# Interface substitutions in a nanobody designed against a sigma-70 region 2 domain

The starting design was a 119-residue nanobody (VHH), modelled against a largely helical surface of an RNA polymerase sigma-70 region 2 domain-containing protein from unclassified Gammaproteobacteria. All structures and effects described here were computed, and none was confirmed by experiment.

Target sequence: MQKQYQQAITQYRQRVFSFANYSLRAREDAEDITQDVFIKLWQNWQRLDHSKLNAWLMRVAHNAVVR

Starting design: EVQLVESGGGLVQPGGSLRLSCAASGRTSELYVFGWFRQAPGQEREFVALIRRRSGRIDYSDSAKGRFTISRDNAKNTVYLQMNSLKPEDTGVYFCAALSQNGLLEVYWGQGTQVTVSS

Residues are numbered sequentially along each chain, not by an antibody scheme, and all substitutions were in the binder.

Binder Val33 (CDR1), Phe37 (framework), Ala97 and Val107 (both CDR3) gathered around target Trp42, while binder Val33, Leu50 and Arg52 covered target Ile39. In CDR2, Arg52 and Arg54 formed salt bridges with target Asp36 and Asp32, respectively. Binder Tyr32 and Gln101 met target Gln35, and binder Leu105, Val107 and Trp109 lay along the target's N-terminal helix. This design was the first template, meaning the best design so far, on which each round was built.

## Round 1: Leu105Gly

The binder was modified through Leu105Gly, and its predicted affinity held steady. In CDR3, leucine had rested against target Ile9 and Arg13, whereas glycine only grazed target Gln6 and Ile9. Binder Val107 gained a backbone hydrogen bond to target Gln2 as binder Trp109 lost its packing there. The leucine side chain appeared dispensable in this template, which was left unchanged.

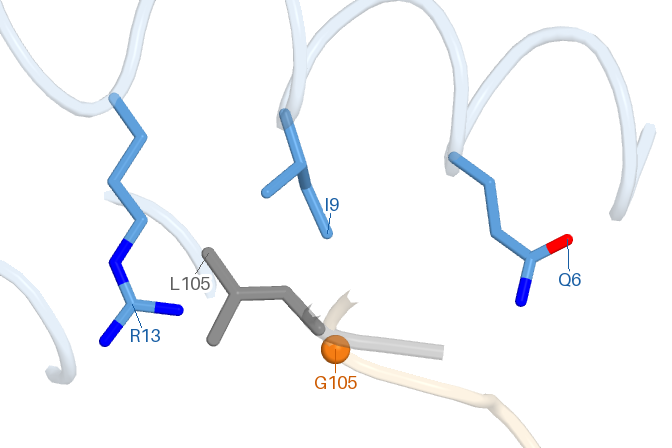
Leu105Gly is shown with the old side chain in gray, the new residue in orange, and target Gln6, Ile9 and Arg13 in blue. In every panel, a dashed line is a polar contact in that particular model; the description keeps to bonds found in a majority of the models.

## Round 2: Ala97Lys/Ala98Trp

In the modelled complex, Ala97Lys/Ala98Trp was a strongly affinity-reducing change and was discarded. At the base of CDR3, Ala97 had packed against target Trp42, which binder Ala98 scarcely reached. The variant could not be placed on the target with confidence. Added bulk or a buried charge may have disrupted this region, but the two substitutions were not separated.

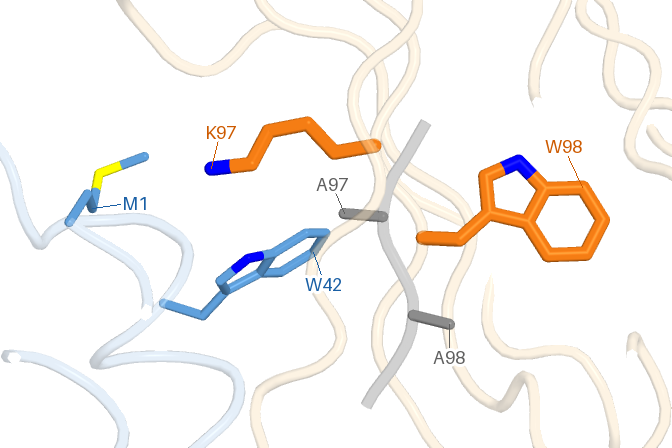
Ala97Lys/Ala98Trp is shown with target Met1 and Trp42.

## Round 3: Arg54Ser

Following Arg54Ser, predicted affinity was maintained relative to the template. The CDR2 salt bridge to target Asp32 disappeared, and serine made no lasting contact. Surface ion pairs compete with water and often contribute little, which may have applied here. The substitution was not kept.

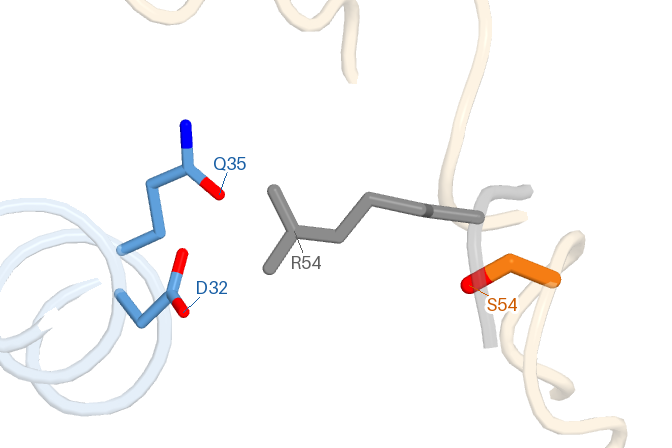
Arg54Ser is shown with target Asp32 and Gln35.

## Round 4: Glu106Leu

Glu106Leu was introduced into CDR3, and computed affinity stayed level. Glutamate and leucine both merely brushed target Gln6, so the hydrophobic side chain apparently found little surface to bury. The template remained the same.

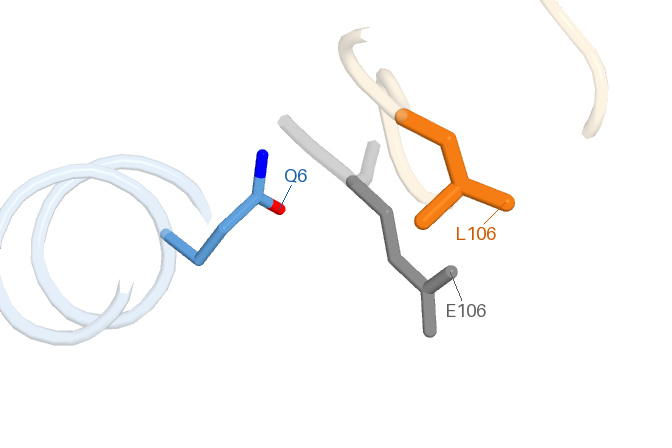
Glu106Leu is shown with target Gln6.

## Round 5: Arg52His

Arg52His was predicted to be affinity-neutral and was not adopted. Arginine had paired with target Asp36 and lain against target Ile39, while histidine made only marginal contact with either. Binder Leu50 also lost its packing on target Ile39. This CDR2 salt bridge therefore seemed no more essential than its neighbor.

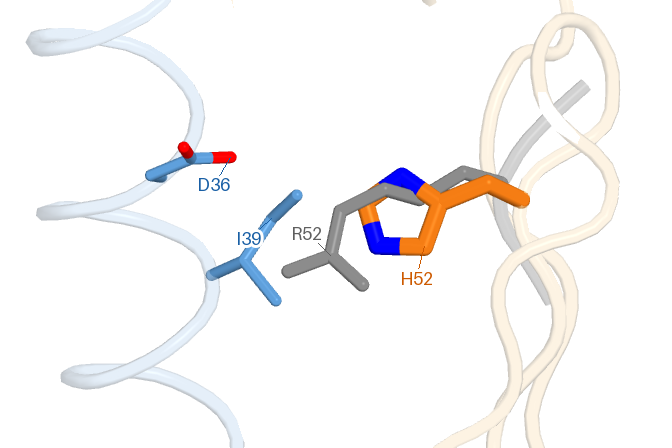
Arg52His is shown with target Asp36 and Ile39.

## Round 6: Asp59Glu

After Asp59Glu, expected affinity remained near that of the template, which was retained. The extra methylene turned a glancing CDR2 contact with target Gln43 into a hydrogen bond, while binder Leu50 ceased to pack against target Ile39. The new bond may simply have replaced bonds to water.

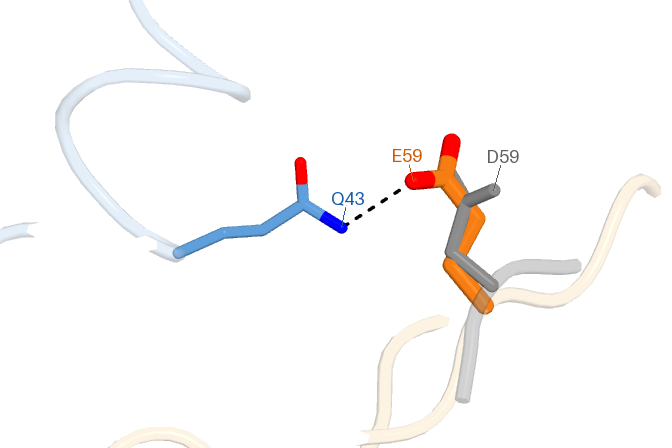
Asp59Glu is shown with target Gln43.

## Round 7: Leu105Val/Glu106Asp

Leu105Val/Glu106Asp shortened two CDR3 side chains, and predicted affinity held steady. Valine kept the contact with target Ile9, lost that with target Arg13 and made a backbone hydrogen bond to target Gln6. Aspartate, like glutamate, hardly reached that glutamine, and binder Trp109 no longer packed against target Gln2. This stretch appeared tolerant of smaller residues, but the pair was not carried forward.

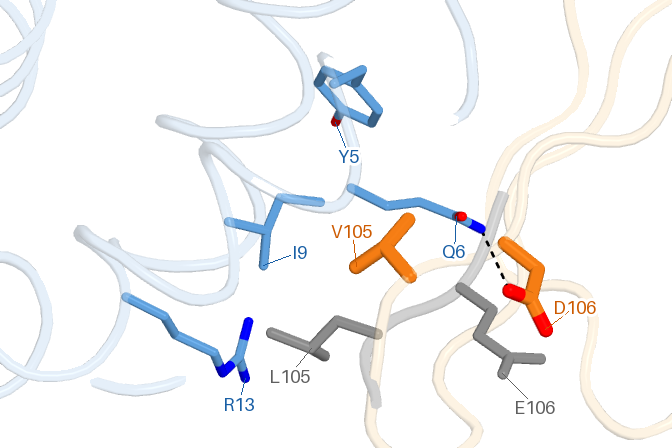
Leu105Val/Glu106Asp is shown with target Tyr5, Gln6, Ile9 and Arg13.

## Round 8: Ala98Met

In the computed complex, Ala98Met was an affinity-neutral change and was set aside. Methionine, like alanine, only skimmed target Trp42. Tolerance of a longer residue here hinted that binder position 97 had been the sensitive one in round 2, although tryptophan is bulkier and more rigid than methionine.

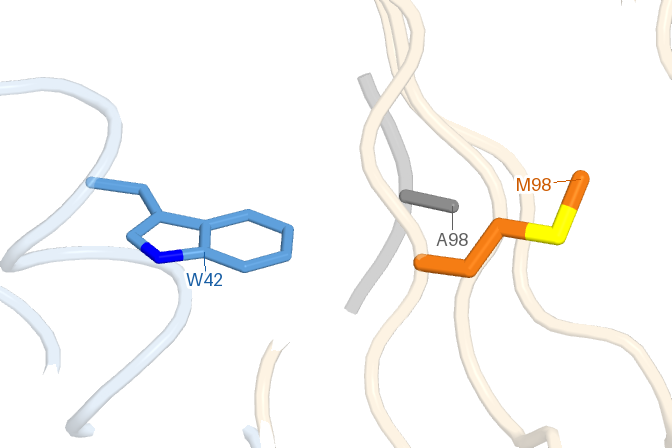
Ala98Met is shown with target Trp42.

## Round 9: Arg52Asn/Arg54Phe

Following Arg52Asn/Arg54Phe, modelled affinity was maintained, and the template stood. Neither new residue engaged the target consistently, so the salt bridges to target Asp36 and Asp32 were lost together. Binder Leu50 came away from target Ile39, and binder Val107 gained a backbone hydrogen bond to target Gln2. The result argued against one arginine having merely covered for the other in rounds 3 and 5.

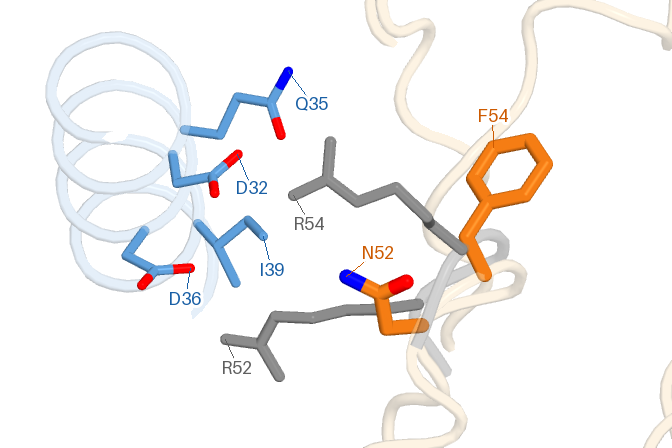
Arg52Asn/Arg54Phe is shown with target Asp32, Gln35, Asp36 and Ile39.

## Round 10: Glu106Arg

Glu106Arg reversed a CDR3 charge, and predicted affinity was essentially unchanged. Arginine made the same faint contact with target Gln6 as glutamate and was not kept. Acidic, hydrophobic and basic residues had now behaved alike here, consistent with a position at the margin of the interface.

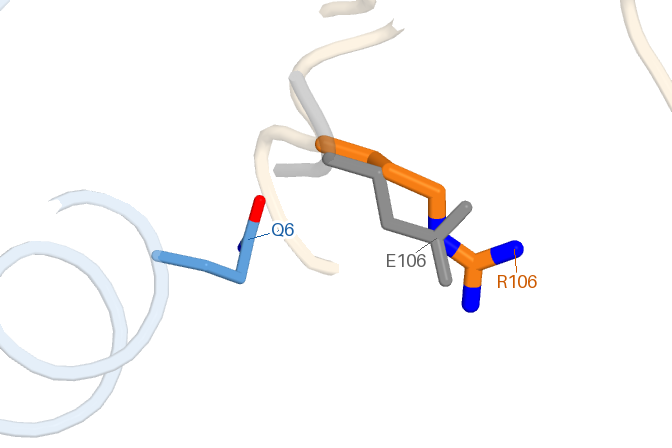
Glu106Arg is shown with target Gln6.

## Round 11: Tyr32Leu

Tyr32Leu was predicted to be affinity-enhancing, and the variant became the template. In CDR1, leucine packed against target Gln35 as tyrosine had, while binder Leu50 lost its contact with target Ile39. The contacts did not explain the gain, though the smaller aliphatic side chain may have fitted more easily against the helix.

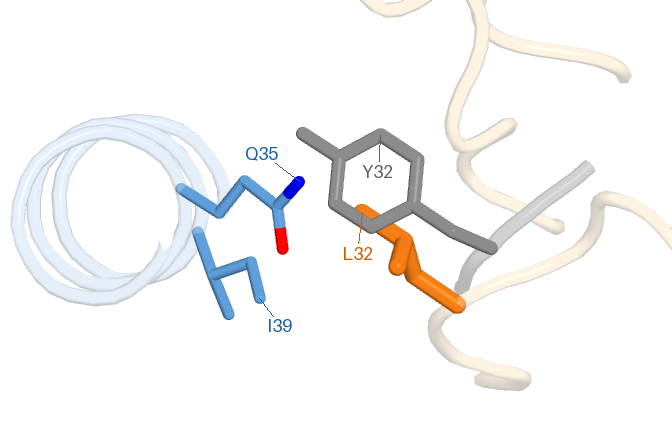
Tyr32Leu is shown with target Gln35 and Ile39.

## Round 12: Val107Gln

Following Val107Gln, computed affinity increased over the template, and the substitution was carried forward. In CDR3, valine had packed against target Tyr5 and Trp42. Glutamine preserved both contacts, added packing on target Gln2, and formed hydrogen bonds to target Gln2 and Trp42. Its methylenes probably stood in for valine while its amide reached polar partners that a hydrocarbon could not satisfy.

Elsewhere, binder Arg57 paired with target Asp36, and binder Leu104 settled against target Gln6. Binder Arg52 left target Ile39 and approached the like-charged target Lys40, while binder Phe37 and Arg54 lost their contacts with target Met1 and Asp32, respectively.

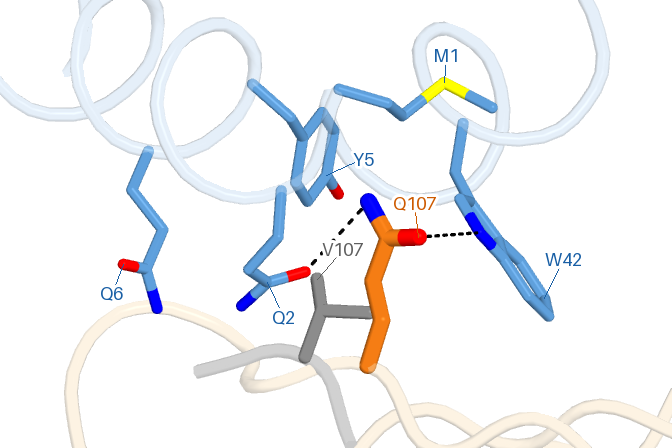
Val107Gln is shown with target Met1, Gln2, Tyr5, Gln6 and Trp42.

## Round 13: Gly103Asp

The binder was altered through Gly103Asp, and its expected affinity held steady. This CDR3 glycine had lightly touched target Arg13, and aspartate only grazed target Ile9 and Arg13. No salt bridge formed despite the opposite charges, which may explain the lack of benefit. The template kept glycine.

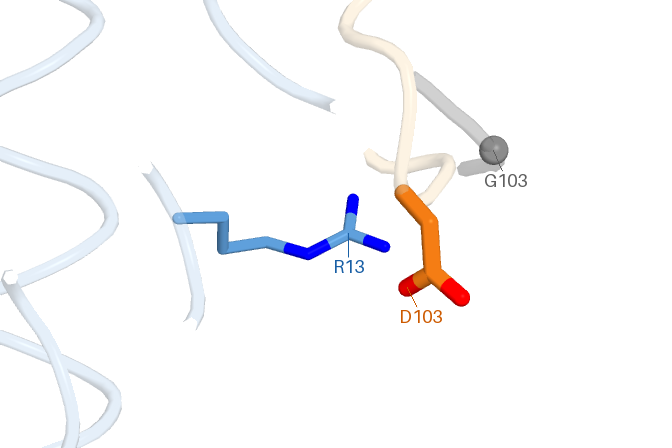
Gly103Asp is shown with target Arg13.

## Round 14: Leu104Phe/Glu106Lys

In the modelled complex, Leu104Phe/Glu106Lys was an affinity-enhancing change, and both substitutions entered the template. Leucine had contacted target Gln6 and Ile9, with a backbone hydrogen bond to the former. Phenylalanine instead spanned target Ile9, Arg13, Thr34, Gln35 and Phe38. Lysine made no persistent contact, where glutamate had brushed target Gln2 and Gln6.

Binder Leu105 shifted from target Tyr5 to target Ile39, and binder Phe37 regained target Met1. Binder Arg52 moved from target Lys40 back to target Ile39, and binder Arg57 lost its salt bridge. An aromatic ring bridging two helical segments was a plausible source of the gain, given the earlier tolerance at binder position 106, but neither substitution was tested alone.

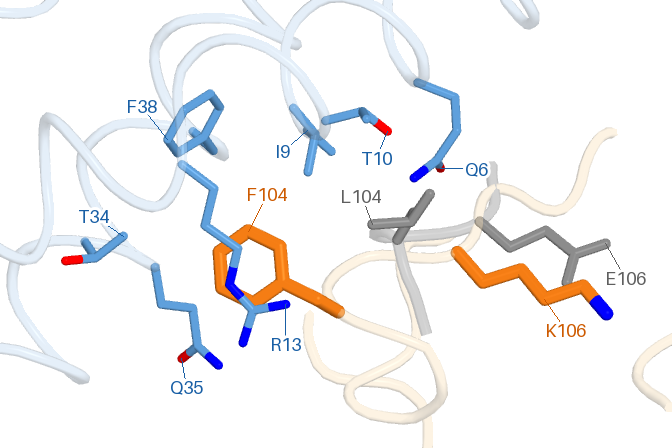
Leu104Phe/Glu106Lys is shown with target Gln6, Ile9, Thr10, Arg13, Thr34, Gln35 and Phe38.

## Round 15: Gly103Asp/Leu105Tyr

After Gly103Asp/Leu105Tyr, predicted affinity decreased relative to the template, and the pair was rejected. Aspartate just reached target Gln6, where glycine had made no stable contact. Leucine had covered target Phe38 and Ile39, whereas tyrosine lay against target Ile9, Gln35 and Phe38. Binder Phe104 lost its packing on target Thr34, Gln35 and Phe38, suggesting that the neighboring rings competed for one surface.

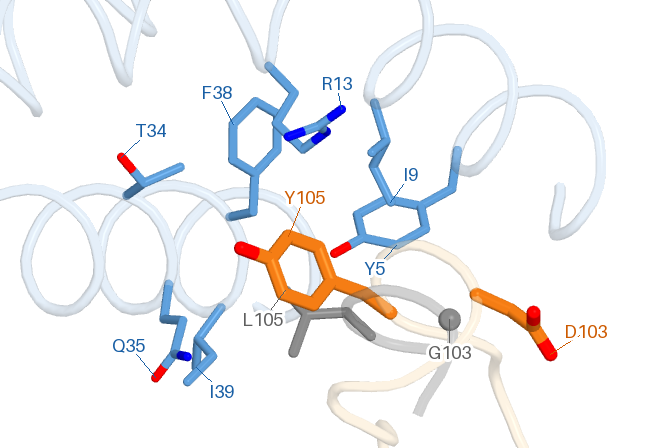
Gly103Asp/Leu105Tyr is shown with target Tyr5, Ile9, Arg13, Thr34, Gln35, Phe38 and Ile39.

## Round 16: Ala97Leu/Leu105Gln

The binder was modified through Ala97Leu/Leu105Gln, and its predicted affinity fell sharply. In the template, Ala97 had met target Trp42, and Leu105 had met target Phe38 and Ile39. The variant yielded no reliable binding arrangement and was dropped. As in round 2, binder position 97 had been enlarged, which suggested crowding, but a polar glutamine on a hydrophobic patch could also have been responsible.

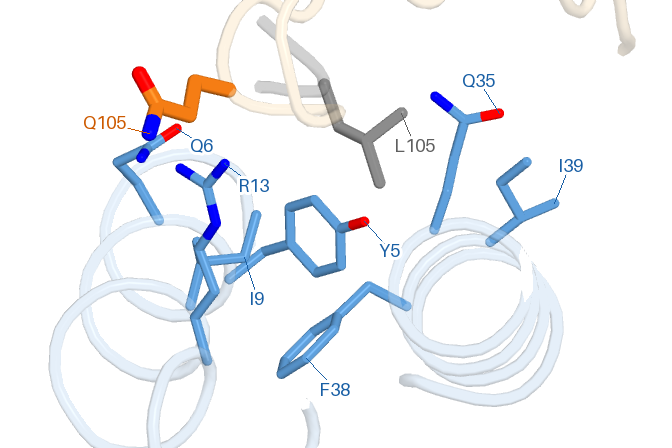
Leu105Gln is shown laid onto the template's pose, with target Tyr5, Gln6, Ile9, Arg13, Gln35, Phe38 and Ile39.

## Round 17: Leu105Tyr

Leu105Tyr alone was computed to be affinity-reducing and was not adopted. Tyrosine kept the contact with target Phe38, exchanged target Ile39 for target Tyr5 and Ile9, and made a backbone hydrogen bond to target Gln2. Binder Phe104 lost target Arg13 and Thr34, and binder Phe37 lost target Met1. New CDR2 contacts, including a salt bridge from binder Arg57 to target Asp36, evidently did not compensate. Tyrosine thus sufficed for a decline like that in round 15, probably by unsettling the adjacent phenylalanine.

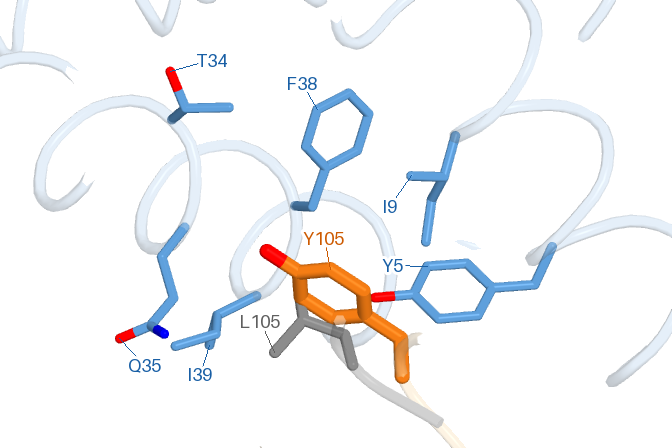
Leu105Tyr is shown with target Tyr5, Ile9, Thr34, Gln35, Phe38 and Ile39.

## Round 18: Phe104Trp/Gln107Asp

Following Phe104Trp/Gln107Asp, modelled affinity decreased, and the template was retained. Tryptophan contacted the same target residues as phenylalanine. Aspartate rested against target Gln2 and Trp42 but lacked glutamine's hydrogen bonds and its packing on target Tyr5. Binder Leu105 gained contacts with target Gln6 and Gln35, while binder Leu32, Val33 and Phe37 lost theirs with target Gln35, Trp42 and Met1, respectively. Either the shorter, charged aspartate or displacement by the larger ring could have caused the decline.

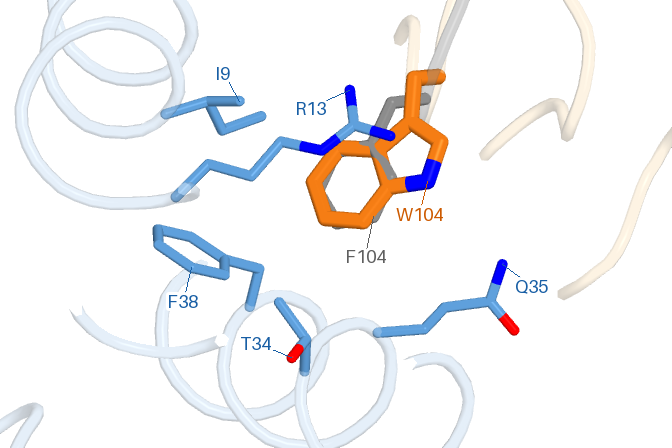
Phe104Trp is shown with target Ile9, Arg13, Thr34, Gln35 and Phe38.

## Tyr32Leu/Leu104Phe/Glu106Lys/Val107Gln

The best design overall was the template established in round 14. Its predicted affinity was far higher than that of the starting design, and its interface was modelled with confidence.

Final design: EVQLVESGGGLVQPGGSLRLSCAASGRTSELLVFGWFRQAPGQEREFVALIRRRSGRIDYSDSAKGRFTISRDNAKNTVYLQMNSLKPEDTGVYFCAALSQNGFLKQYWGQGTQVTVSS

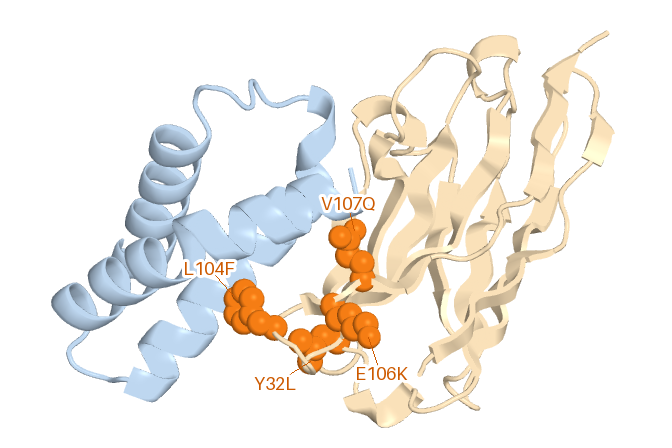
The whole final complex is shown with the target in pale blue, the binder in pale orange and the side chains that differ from the start as orange spheres.

The predictions favored a binder that enclosed target Trp42 and Ile39 with nonpolar side chains, supplied by Val33, Phe37, Ala97, Leu99, Leu105 and Trp109, although most of these were never varied. At binder position 107 they favored glutamine, which combined packing with hydrogen bonds to target Gln2 and Trp42, and at position 32 they preferred leucine to tyrosine. They also favored phenylalanine at binder position 104, introduced together with Lys106, reaching between target Ile9 and Phe38 with an aliphatic Leu105 beside it.

The predictions were largely indifferent to the CDR2 salt bridges and to the single substitutions tried at binder positions 59, 98, 103 and 106. They disfavored tyrosine at position 105 next to Phe104, as well as the Phe104Trp/Gln107Asp pair. The largest predicted losses came from the two pairs that enlarged binder Ala97, so by inference a small side chain was the safer choice at that point of contact with target Trp42.